Student: Which surface of the target does this binder cover? The target is an aspartyl protease from an unclassified archaeon, perhaps only one domain of it, and the binder is a 69-residue minibinder.
Target sequence: MGIVHCNATLFSPDRSRSAAIELLVDTGSTLTWVPEEIATELGVRPSGIGEFQTGDGKTIHRPIGEAPLEVAGRRLTVPIAFARPEDARVLGVTAMEILTLVVDPVTRSLSATGRYLFLRLAA
Starting binder: RSAFEIFLEEMERRLERAAESNDAVRRFLARFFLRQIRRILEHIDELDDEDREQVQSLFRFIERKLFSQ

Here is the predicted structure of the unmutated complex.
């Protein structure tokens, strides 16, 4: 699969403020990695620390938490990792499943599938 | 009790166990989805067939992610 980017909107916990971010679609990533500075400015607070392995085999620790994320017109709270500037910023597979998004192999873009409405009850 | 409800209740029990995992990311995800499945169970009579299909798809993905070796 070729490189696919998406435009996402990250929201503050009360959804009153937001910031646009560009993410690389990466189905190999469990969590969605958002810029730490942006998430912090929006008041998104970490709820824990995760351990991750970088591409060069180094082990790193990064804050993890959750935030409302809108992609392709769908908005739900998704699990995130807080990316430092040296980290990739990616839309991960868990968020794609929550938002019911797939990569369309013909257009090389994200598209929404199925009915979205029910998962809003879980936000 | 429907097969759908039985599936969700079994998934809830598995998530409860995973919420005590030594792996911080697995524990975090289990706790995240435990909140979701409990809310879904509270509203189970409000779900139509399409809702149920989407919920099943999501939790089969979670099963593969958290419980498959």
């Amino acid at each position: 699969m070729g490189i696919v980017h998406c435009n996402a909107t990250l929201f503050s916990p009360d959804r009153s403020r937001s910031a646009a971010i560009e993410l690389l679609v990466d189905t190999g990533s469990t969590l969605t990695w958002v810029p730490e500075e942006i998430a912090t400015e929006l008041g998104v607070r970490p709820s824990g620390i995760g351990e991750f392995q970088t591409g060069d085999g180094k082990t790193i620790h990064r804050p993890i938490g959750e935030a409302p994320l809108e992609v392709a017109g769908r908005r739900l709270t998704v699990p995130i990792a807080f990316a430092r500037p040296e980290d990739a910023r990616v839309l991960g597979v868990t968020a794609m499943e929550i938002l019911t998004l797939v990569v369309d192999p013909v257009t090389r873009s994200l598209s929404a599938t199925g009915r979205y409405l029910f998962l809003r009850l879980a936000a | 009790r429907s097969a759908f409800e039985i599936f969700l209740e079994e998934m809830e029990r598995r998530l409860e166990r995973a919420a005590e995992s030594n792996d911080a990311v697995r524990r975090f995800l289990a706790r995240f989805f435990l909140r979701q499945i409990r809310r879904i169970l509270e509203h189970i009579d409000e779900l139509d067939d399409e809702d149920r299909e989407q919920v099943q798809s999501l939790f089969r993905f979670i099963e593969r992610k958290l419980f498959s070796q």

Tutor: It covers a mostly greasy surface with a charged rim. Strand residues I64, G65, T77 and P79 lie beside a helix carrying V93, T94, E97 and I98. Around them sit E66, R115 and the chain end at L121 and A122. The binder lays helices 2 and 3 on this: V25, F28, L29, F32 and F33 supply grease, R35 pairs with E66, and D48, E50 and D51 pair with R115. Structures and binding effects here are all computed, so however plausible they look, none has been measured.

Student: Step 1 is R39K+D51S+F61I. On helix 2, R39 packs on L121 and hydrogen-bonds to its backbone. On helix 3, D51 pairs with R115, and F61 packs on V93, T94 and E97. Is binding improved over the baseline?

Tutor: No, predicted binding is on a par, so the baseline stays. K39 and S51 keep only faint contact, while I61 still packs on V93 and E97. Perhaps the greasy contact kept at 61 helps offset the losses.

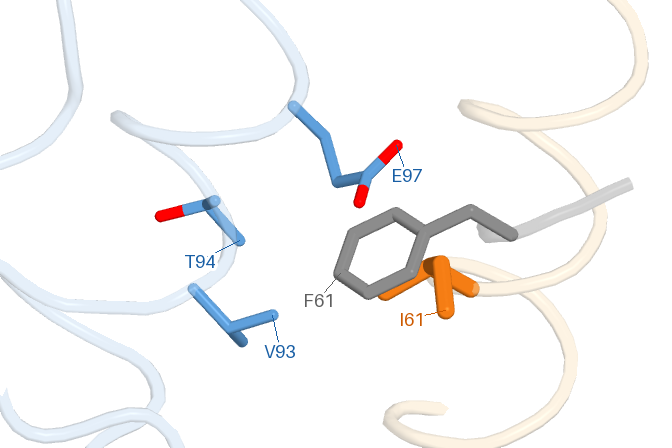
F61I near target residues V93, T94 and E97, with the old side chain gray, the new one orange and the target blue. The close-ups each come from a single predicted structure, whose polar contacts are dashed; only those that persist from model to model count as bonds in the text.

Student: Step 2 is F28Y+F33W+Q54R. F28 packs on I64, G65 and P79, and F33 on T94 and I98. Q54, on helix 3, packs on R115 and bonds to its backbone. Could this give a tighter hold?

Tutor: No, a much looser one is predicted, and the baseline stays. Y28 keeps its greasy contacts and adds hydrogen bonds at G65 and E66, W33 touches the same residues as before, and R54 leaves R115 to pair with E97. These contacts don't explain so large a drop.

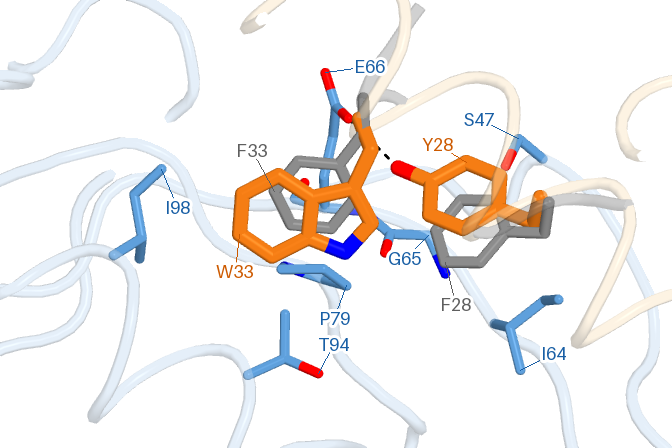
F28Y and F33W near target residues I64, G65, E66, P79, T94 and I98.

Student: Step 3 is Q36Y+L47M+D48M+L58W. Q36 packs on A122, L47 barely meets F118, D48 pairs with R115 from the loop between the helices, and L58 packs on E97. Does this variant outperform the baseline?

Tutor: It doesn't; it is predicted to do far worse and is dropped. Y36 and W58 find new partners, W58 reaching I98 and F118, but M47 and M48 touch nothing and E50 also loses its pairing with R115. A likely factor is the negative charge lost beside R115.

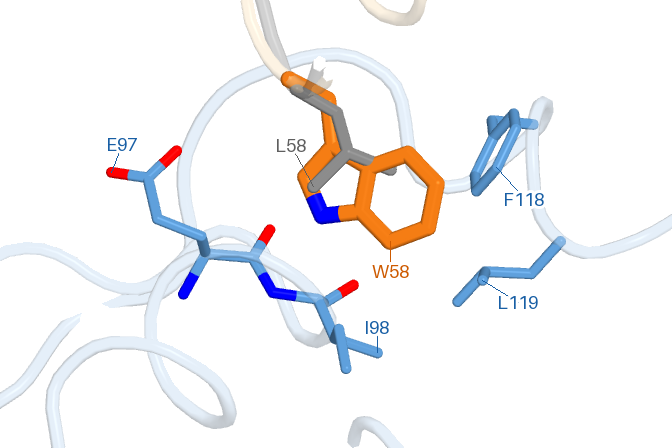
L58W near target residues E97, I98 and F118.

Student: Step 4 is F28L+V55I+I62V. F28 sits on I64, G65 and P79, V55 packs on F118 from helix 3, and I62 touches nothing. Is binding improved?

Tutor: Yes, predicted binding improves, and this becomes the baseline. L28 stays on I64 and G65 and trades P79 for E66, while I55 and V62 have no steady contact. The contacts don't explain the gain, and the three substitutions can't be separated.

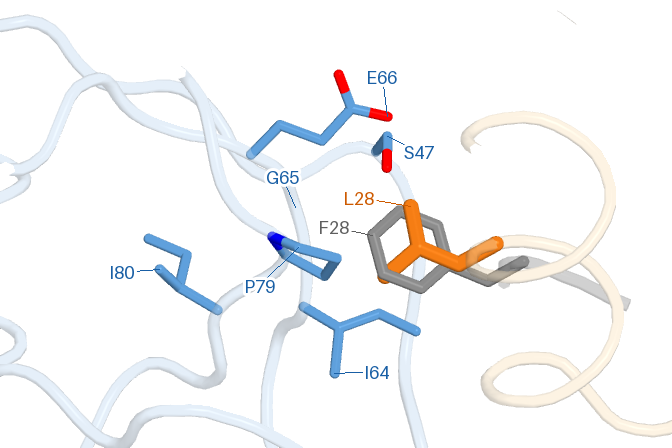
F28L near target residues I64, G65, E66 and P79.

Student: Step 5 is R35Q+D48S+D51L+K65S. R35 pairs with E66, D48 and D51 pair with R115, and K65, late in helix 3, hydrogen-bonds to T30. Is the hold tighter?

Tutor: No, it is predicted to be looser, so the baseline stays. Q35, S48 and S65 touch nothing steadily, and L51 merely packs on R115. The likely cost is the loss of charges that matched E66 and R115.

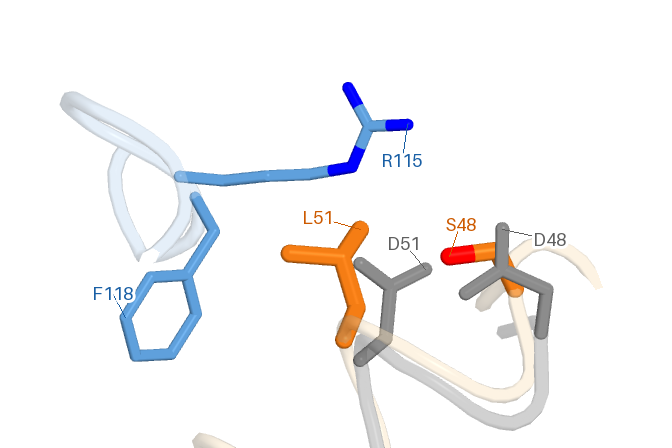
D48S and D51L near target residues R115 and F118.

Student: Step 6 is A24S+Q36R+R39Q. On helix 2, A24 brushes I49, G50 and I64, Q36 brushes A122, and R39 holds L121 through packing and a bond to its backbone. Does the variant outperform the baseline?

Tutor: No, the two are predicted to perform alike, and the baseline stays. S24 gains a bond to the backbone of I49, R36 only grazes T77, and Q39 only grazes L121 and A122. The new bond may roughly balance the loss at 39.

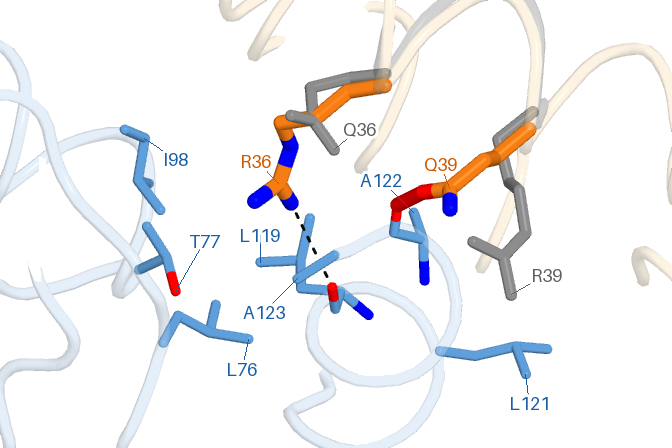
Q36R and R39Q near target residues T77, L121 and A122.

Student: Step 7 is V25L+R35A+D48F+I55T. V25 packs on L31 and F52, R35 pairs with E66, D48 pairs with R115, and I55 has no steady contact. Is binding improved?

Tutor: No, a decline is predicted, and the baseline stays. L25 swaps F52 for I64, A35 touches nothing, F48 packs on R115 and T55 barely meets L117. Again, two matched charges are gone, which probably hurts.

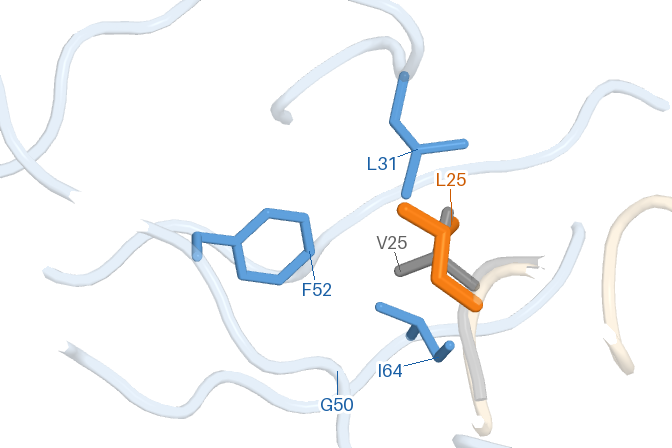
V25L near target residues L31, F52 and I64.

Student: Step 8 is L29D+E50D+L58G+F61A. L29 packs on P79, E50 pairs with R115, L58 packs on E97 and F118, and F61 on V93, T94 and E97. Could the hold be tighter?

Tutor: No, a far looser hold is predicted, and the baseline stays. D29 turns to T30 and T94, bonding to T94, but D50 and G58 touch nothing and A61 barely reaches E97. The lost bulk on helix 3 is a plausible cause.

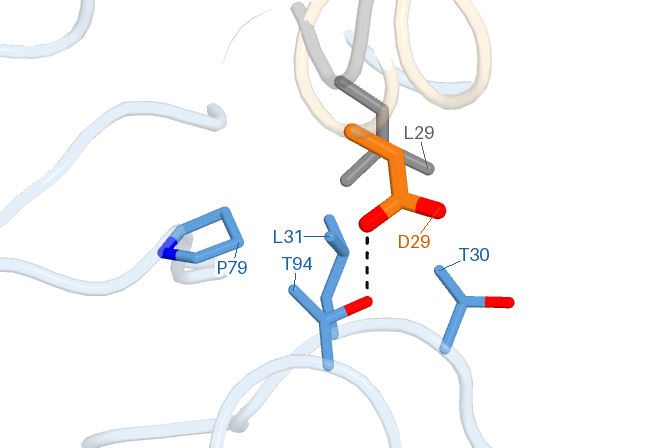
L29D near target residues T30, P79 and T94.

Student: Step 9 is A24L+V25A+L29S+R39F, all on helix 2. A24 brushes I49, G50 and I64, V25 packs on L31 and F52, L29 on P79, and R39 holds L121. Does it outperform the baseline?

Tutor: No, it is predicted to fall far short, and the baseline stays. The model can't place this binder reliably, so there are no new contacts to interpret and no safe reason to give.

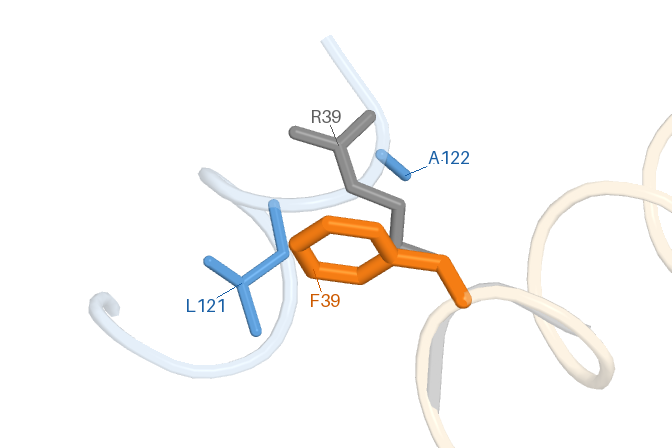
R39F near target residues L121 and A122, with the variant laid onto the earlier design's pose.

Student: Step 10 is L28A+F32L+E50D+F61R. L28 packs on I64, G65 and E66, F32 on E66, T77, P79 and I98, E50 pairs with R115, and F61 lies on V93, T94 and E97. Is binding improved?

Tutor: No, it is predicted to decline, and the baseline stays. A28 keeps only P79, L32 only P79 and I98, and D50 barely meets R115, though R61 pairs with E97. The smaller side chains probably fill the greasy surface less well.

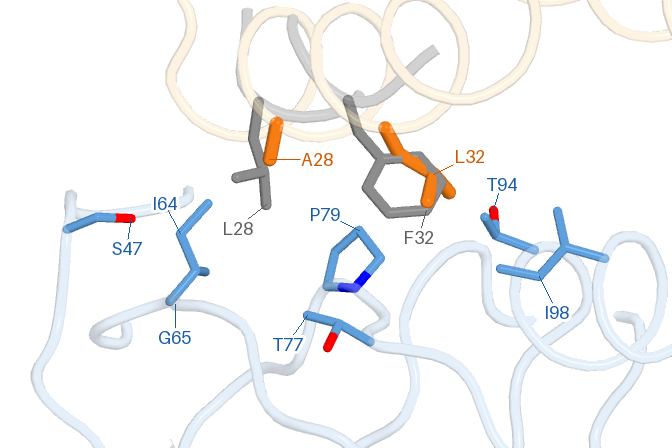
L28A and F32L near target residues I64, G65, T77, P79 and I98.

Student: Step 11 is M11I+Q36R+Q56A+S57R. Q36 brushes A122. M11, on helix 1, and Q56 and S57, on helix 3, have no steady contact. Is the hold tighter?

Tutor: Yes, a tighter hold is predicted, and this is the new baseline. R36 now packs on L121 and bonds to its backbone, while R39 bonds to the backbone of A122 instead. E46, through its own backbone, and L47 both gain R120. I11 and A56 touch nothing, and R57 barely meets T100. R36's new bond may contribute, but Q36R came out level in step 6 in other company, so it can't take the credit alone.

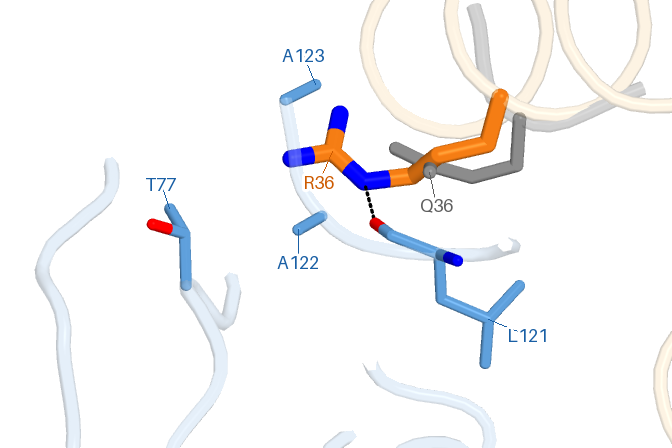
Q36R near target residues T77, L121 and A122.

Student: Step 12 is F33I+R39Q+F61K. F33 packs on T94 and I98, R39 now bonds to the backbones of L119 and A122, and F61 packs on V93, T94 and E97. Does it outperform the baseline?

Tutor: No, it is predicted to be far weaker, and the baseline stays. I33 touches nothing, Q39 only packs on L121, and K61 keeps only E97. Losing two aromatic side chains from the greasy helix face is a likely cause.

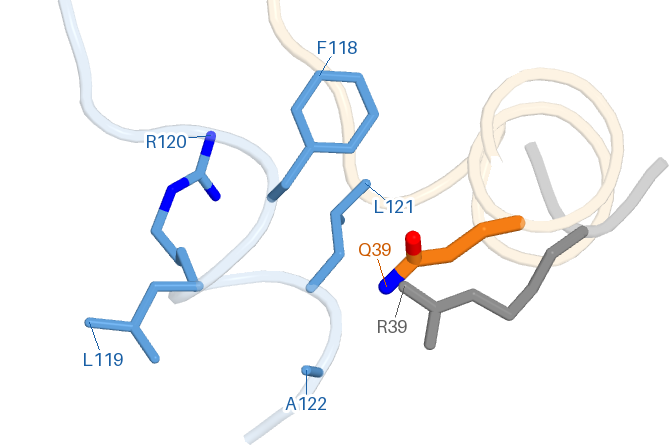
R39Q near target residues L119, L121 and A122.

Student: Step 13 is L29F+E46R+D51L. L29 packs on P79, E46's backbone bonds to R120, and D51 pairs with R115 and R120. Is binding improved?

Tutor: No, a decline is predicted, and the baseline stays. F29 moves to T30 and T94, R46 touches nothing, and L51 packs on R115 without a charge to offer it. That missing charge probably matters.

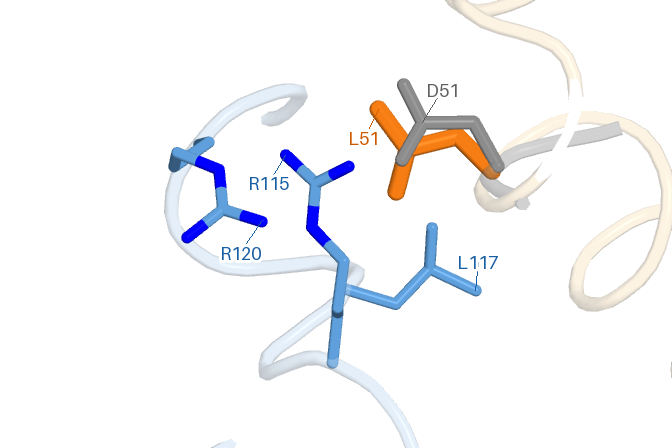
D51L near target residues R115 and R120.

Student: Step 14 is L28I+E46P+L47G. L28 packs on I64 and G65, E46's backbone bonds to R120, and L47 packs on R120. Is the hold tighter?

Tutor: No, a much looser one is predicted, and the baseline stays. I28 touches the same two residues as L28, but P46 and G47 touch nothing. Losing both contacts with R120 may be part of the reason.

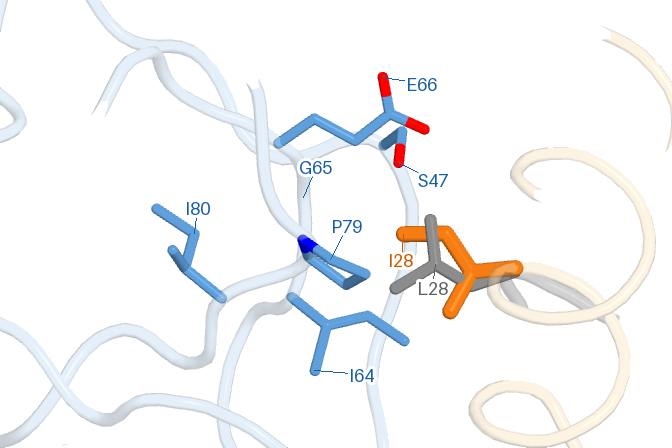
L28I near target residues I64, G65, E66 and P79.

Student: Step 15 is F32A+D51N+R57I+K65T. F32 spans E66, T77, V78, P79 and I98, D51 pairs with R115 and R120, R57 brushes T100, and K65 bonds to T30. Does it outperform the baseline?

Tutor: No, it is predicted to underperform, and the baseline stays. A32 barely meets E66 and P79, N51 barely meets R115, and I57 and T65 touch nothing. Alanine is probably too small to replace F32.

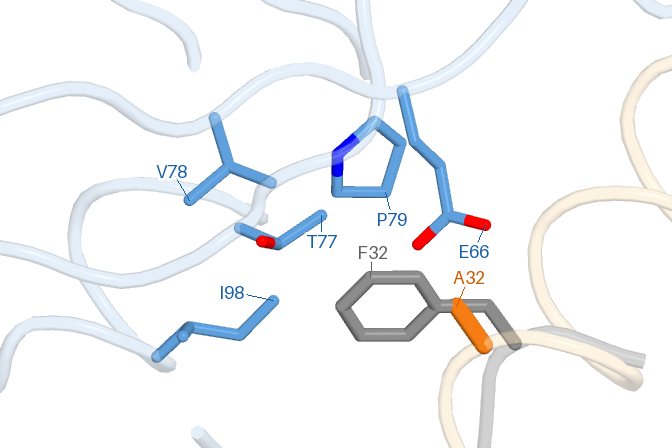
F32A near target residues E66, T77, V78, P79 and I98.

Student: Step 16 is A24H+F33N+R39M+L58P. A24 brushes I49, G50 and I64, F33 packs on T94 and I98, R39 bonds to the backbones of L119 and A122, and L58 packs on E97, I98 and L121. Is binding improved?

Tutor: No, a large decline is predicted, and the baseline stays. H24 packs on G48 and I49 and bonds to I49's backbone, but N33 and M39 touch nothing and P58 barely meets E97. Proline also fits poorly within a helix, which may add to the loss.

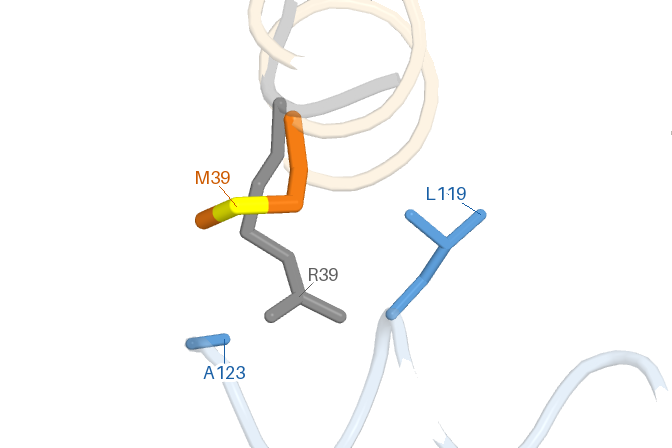
R39M near target residues L119 and A123, with the old binder laid onto the new pose.

Student: Step 17 is V25Y+L47G+Q54E+L58D. V25 packs on L31 and F52, L47 on R120, Q54 on G114, R115 and L117, and L58 on E97, I98 and L121. Is the hold tighter?

Tutor: No, it is predicted to be far looser, and the baseline stays. Y25 adds T30, E54 pairs with R115, and G47 touches nothing. D58 bonds to Y116 but sits near E97, where like charges probably repel.

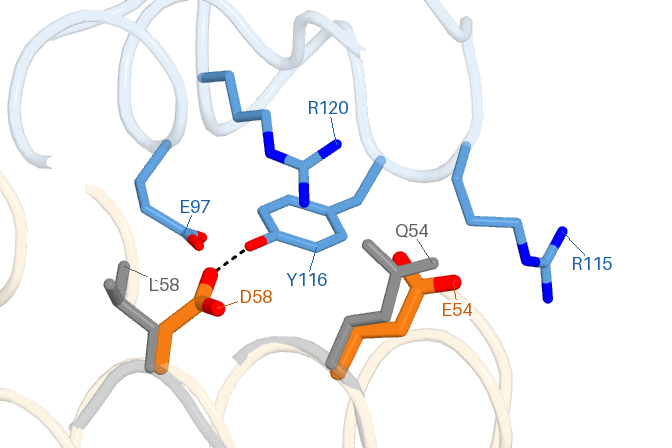
Q54E and L58D near target residues E97, R115 and Y116, with the old binder laid onto the new pose.

Student: Step 18 is A24S+L28F+R36Y+K65E. A24 brushes I49, G50 and I64, L28 packs on I64 and G65, R36 holds L121, and K65 bonds to T30. Does it outperform the baseline?

Tutor: No, weaker binding is predicted, and the baseline stays. S24 bonds to the backbone of E51, F28 regains P79, and E65 still bonds to T30. Y36, however, packs only on A122, so the lost bond to L121's backbone may be the cost.

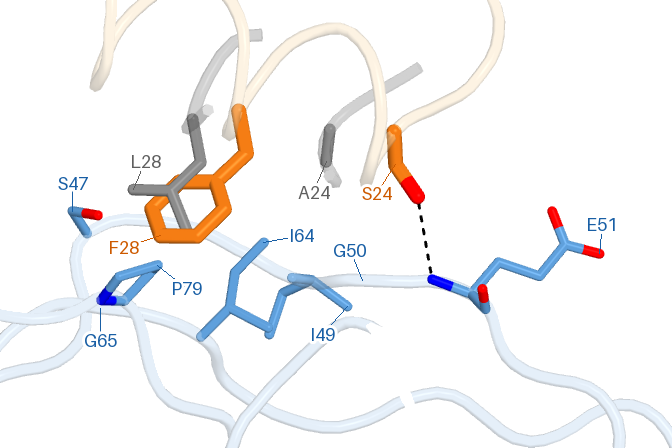
A24S and L28F near target residues I49, E51, I64, G65 and P79.

Student: Step 19 is V25R+F33P+R39Y+Q54R. V25 packs on L31 and F52, F33 on T94 and I98, R39 bonds to the backbones of L119 and A122, and Q54 to that of R115. Is binding improved?

Tutor: No, binding is predicted to be far worse, and the baseline stays. The binder's placement can't be trusted, so no contacts can be read. Proline within helix 2 and a charge in place of V25 are both plausible problems.

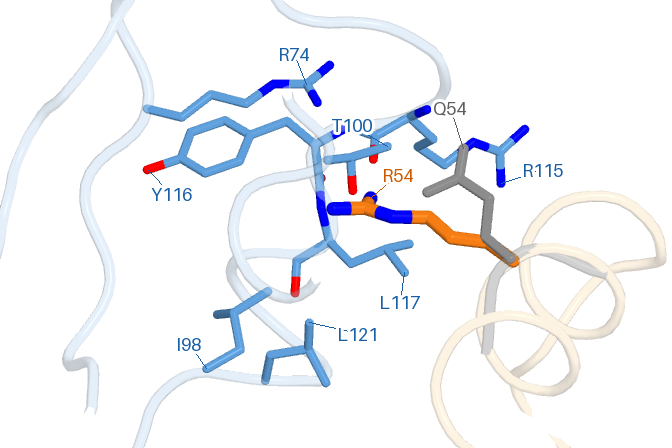
Q54R near target residues R115, L117 and L121, with the variant laid onto the earlier design's pose.

Student: Which design is best overall, then?

Tutor: The baseline set at step 11, which is predicted to bind far better than the start. It carries M11I, F28L, Q36R, V55I, Q56A, S57R and I62V.
Best design: RSAFEIFLEEIERRLERAAESNDAVRRLLARFFLRRIRRILEHIDELDDEDREQIARLFRFVERKLFSQ

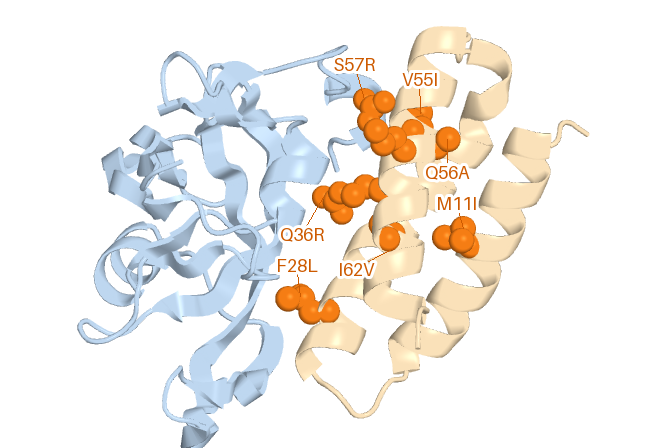
The whole final complex, with the target pale blue, the binder pale orange and the side chains that differ from the start shown as orange spheres.

Student: So what does this target want from a binder?

Tutor: The predictions favor grease in the middle and matched charges at the rim, though substitutions always came in groups, so each lesson is tentative. Keep V25, L29, F32 and F33 on helix 2: every set that changed one of them fell. Leucine is the best-supported choice at 28, over I64 and G65. On helix 3, L58 suits E97, I98 and L121, and every set replacing it fell badly. F61 is best kept large and greasy; isoleucine came out level there, while alanine, lysine and arginine sat in losing sets.

At the rim, keep R35 for E66, and D48 and E50 for R115. D51 also helps there, though serine was once tolerated. Q54 is best left alone, as is K65 by T30. Arginine at 36 and 39 can reach the backbone at the chain end; lysine or glutamine at 39 was tolerated early on, but greasy replacements appeared only in sets that fell badly. Avoid negative charge near E97, small side chains on the greasy surface, proline within the helices, and changes at E46 and L47 that give up R120.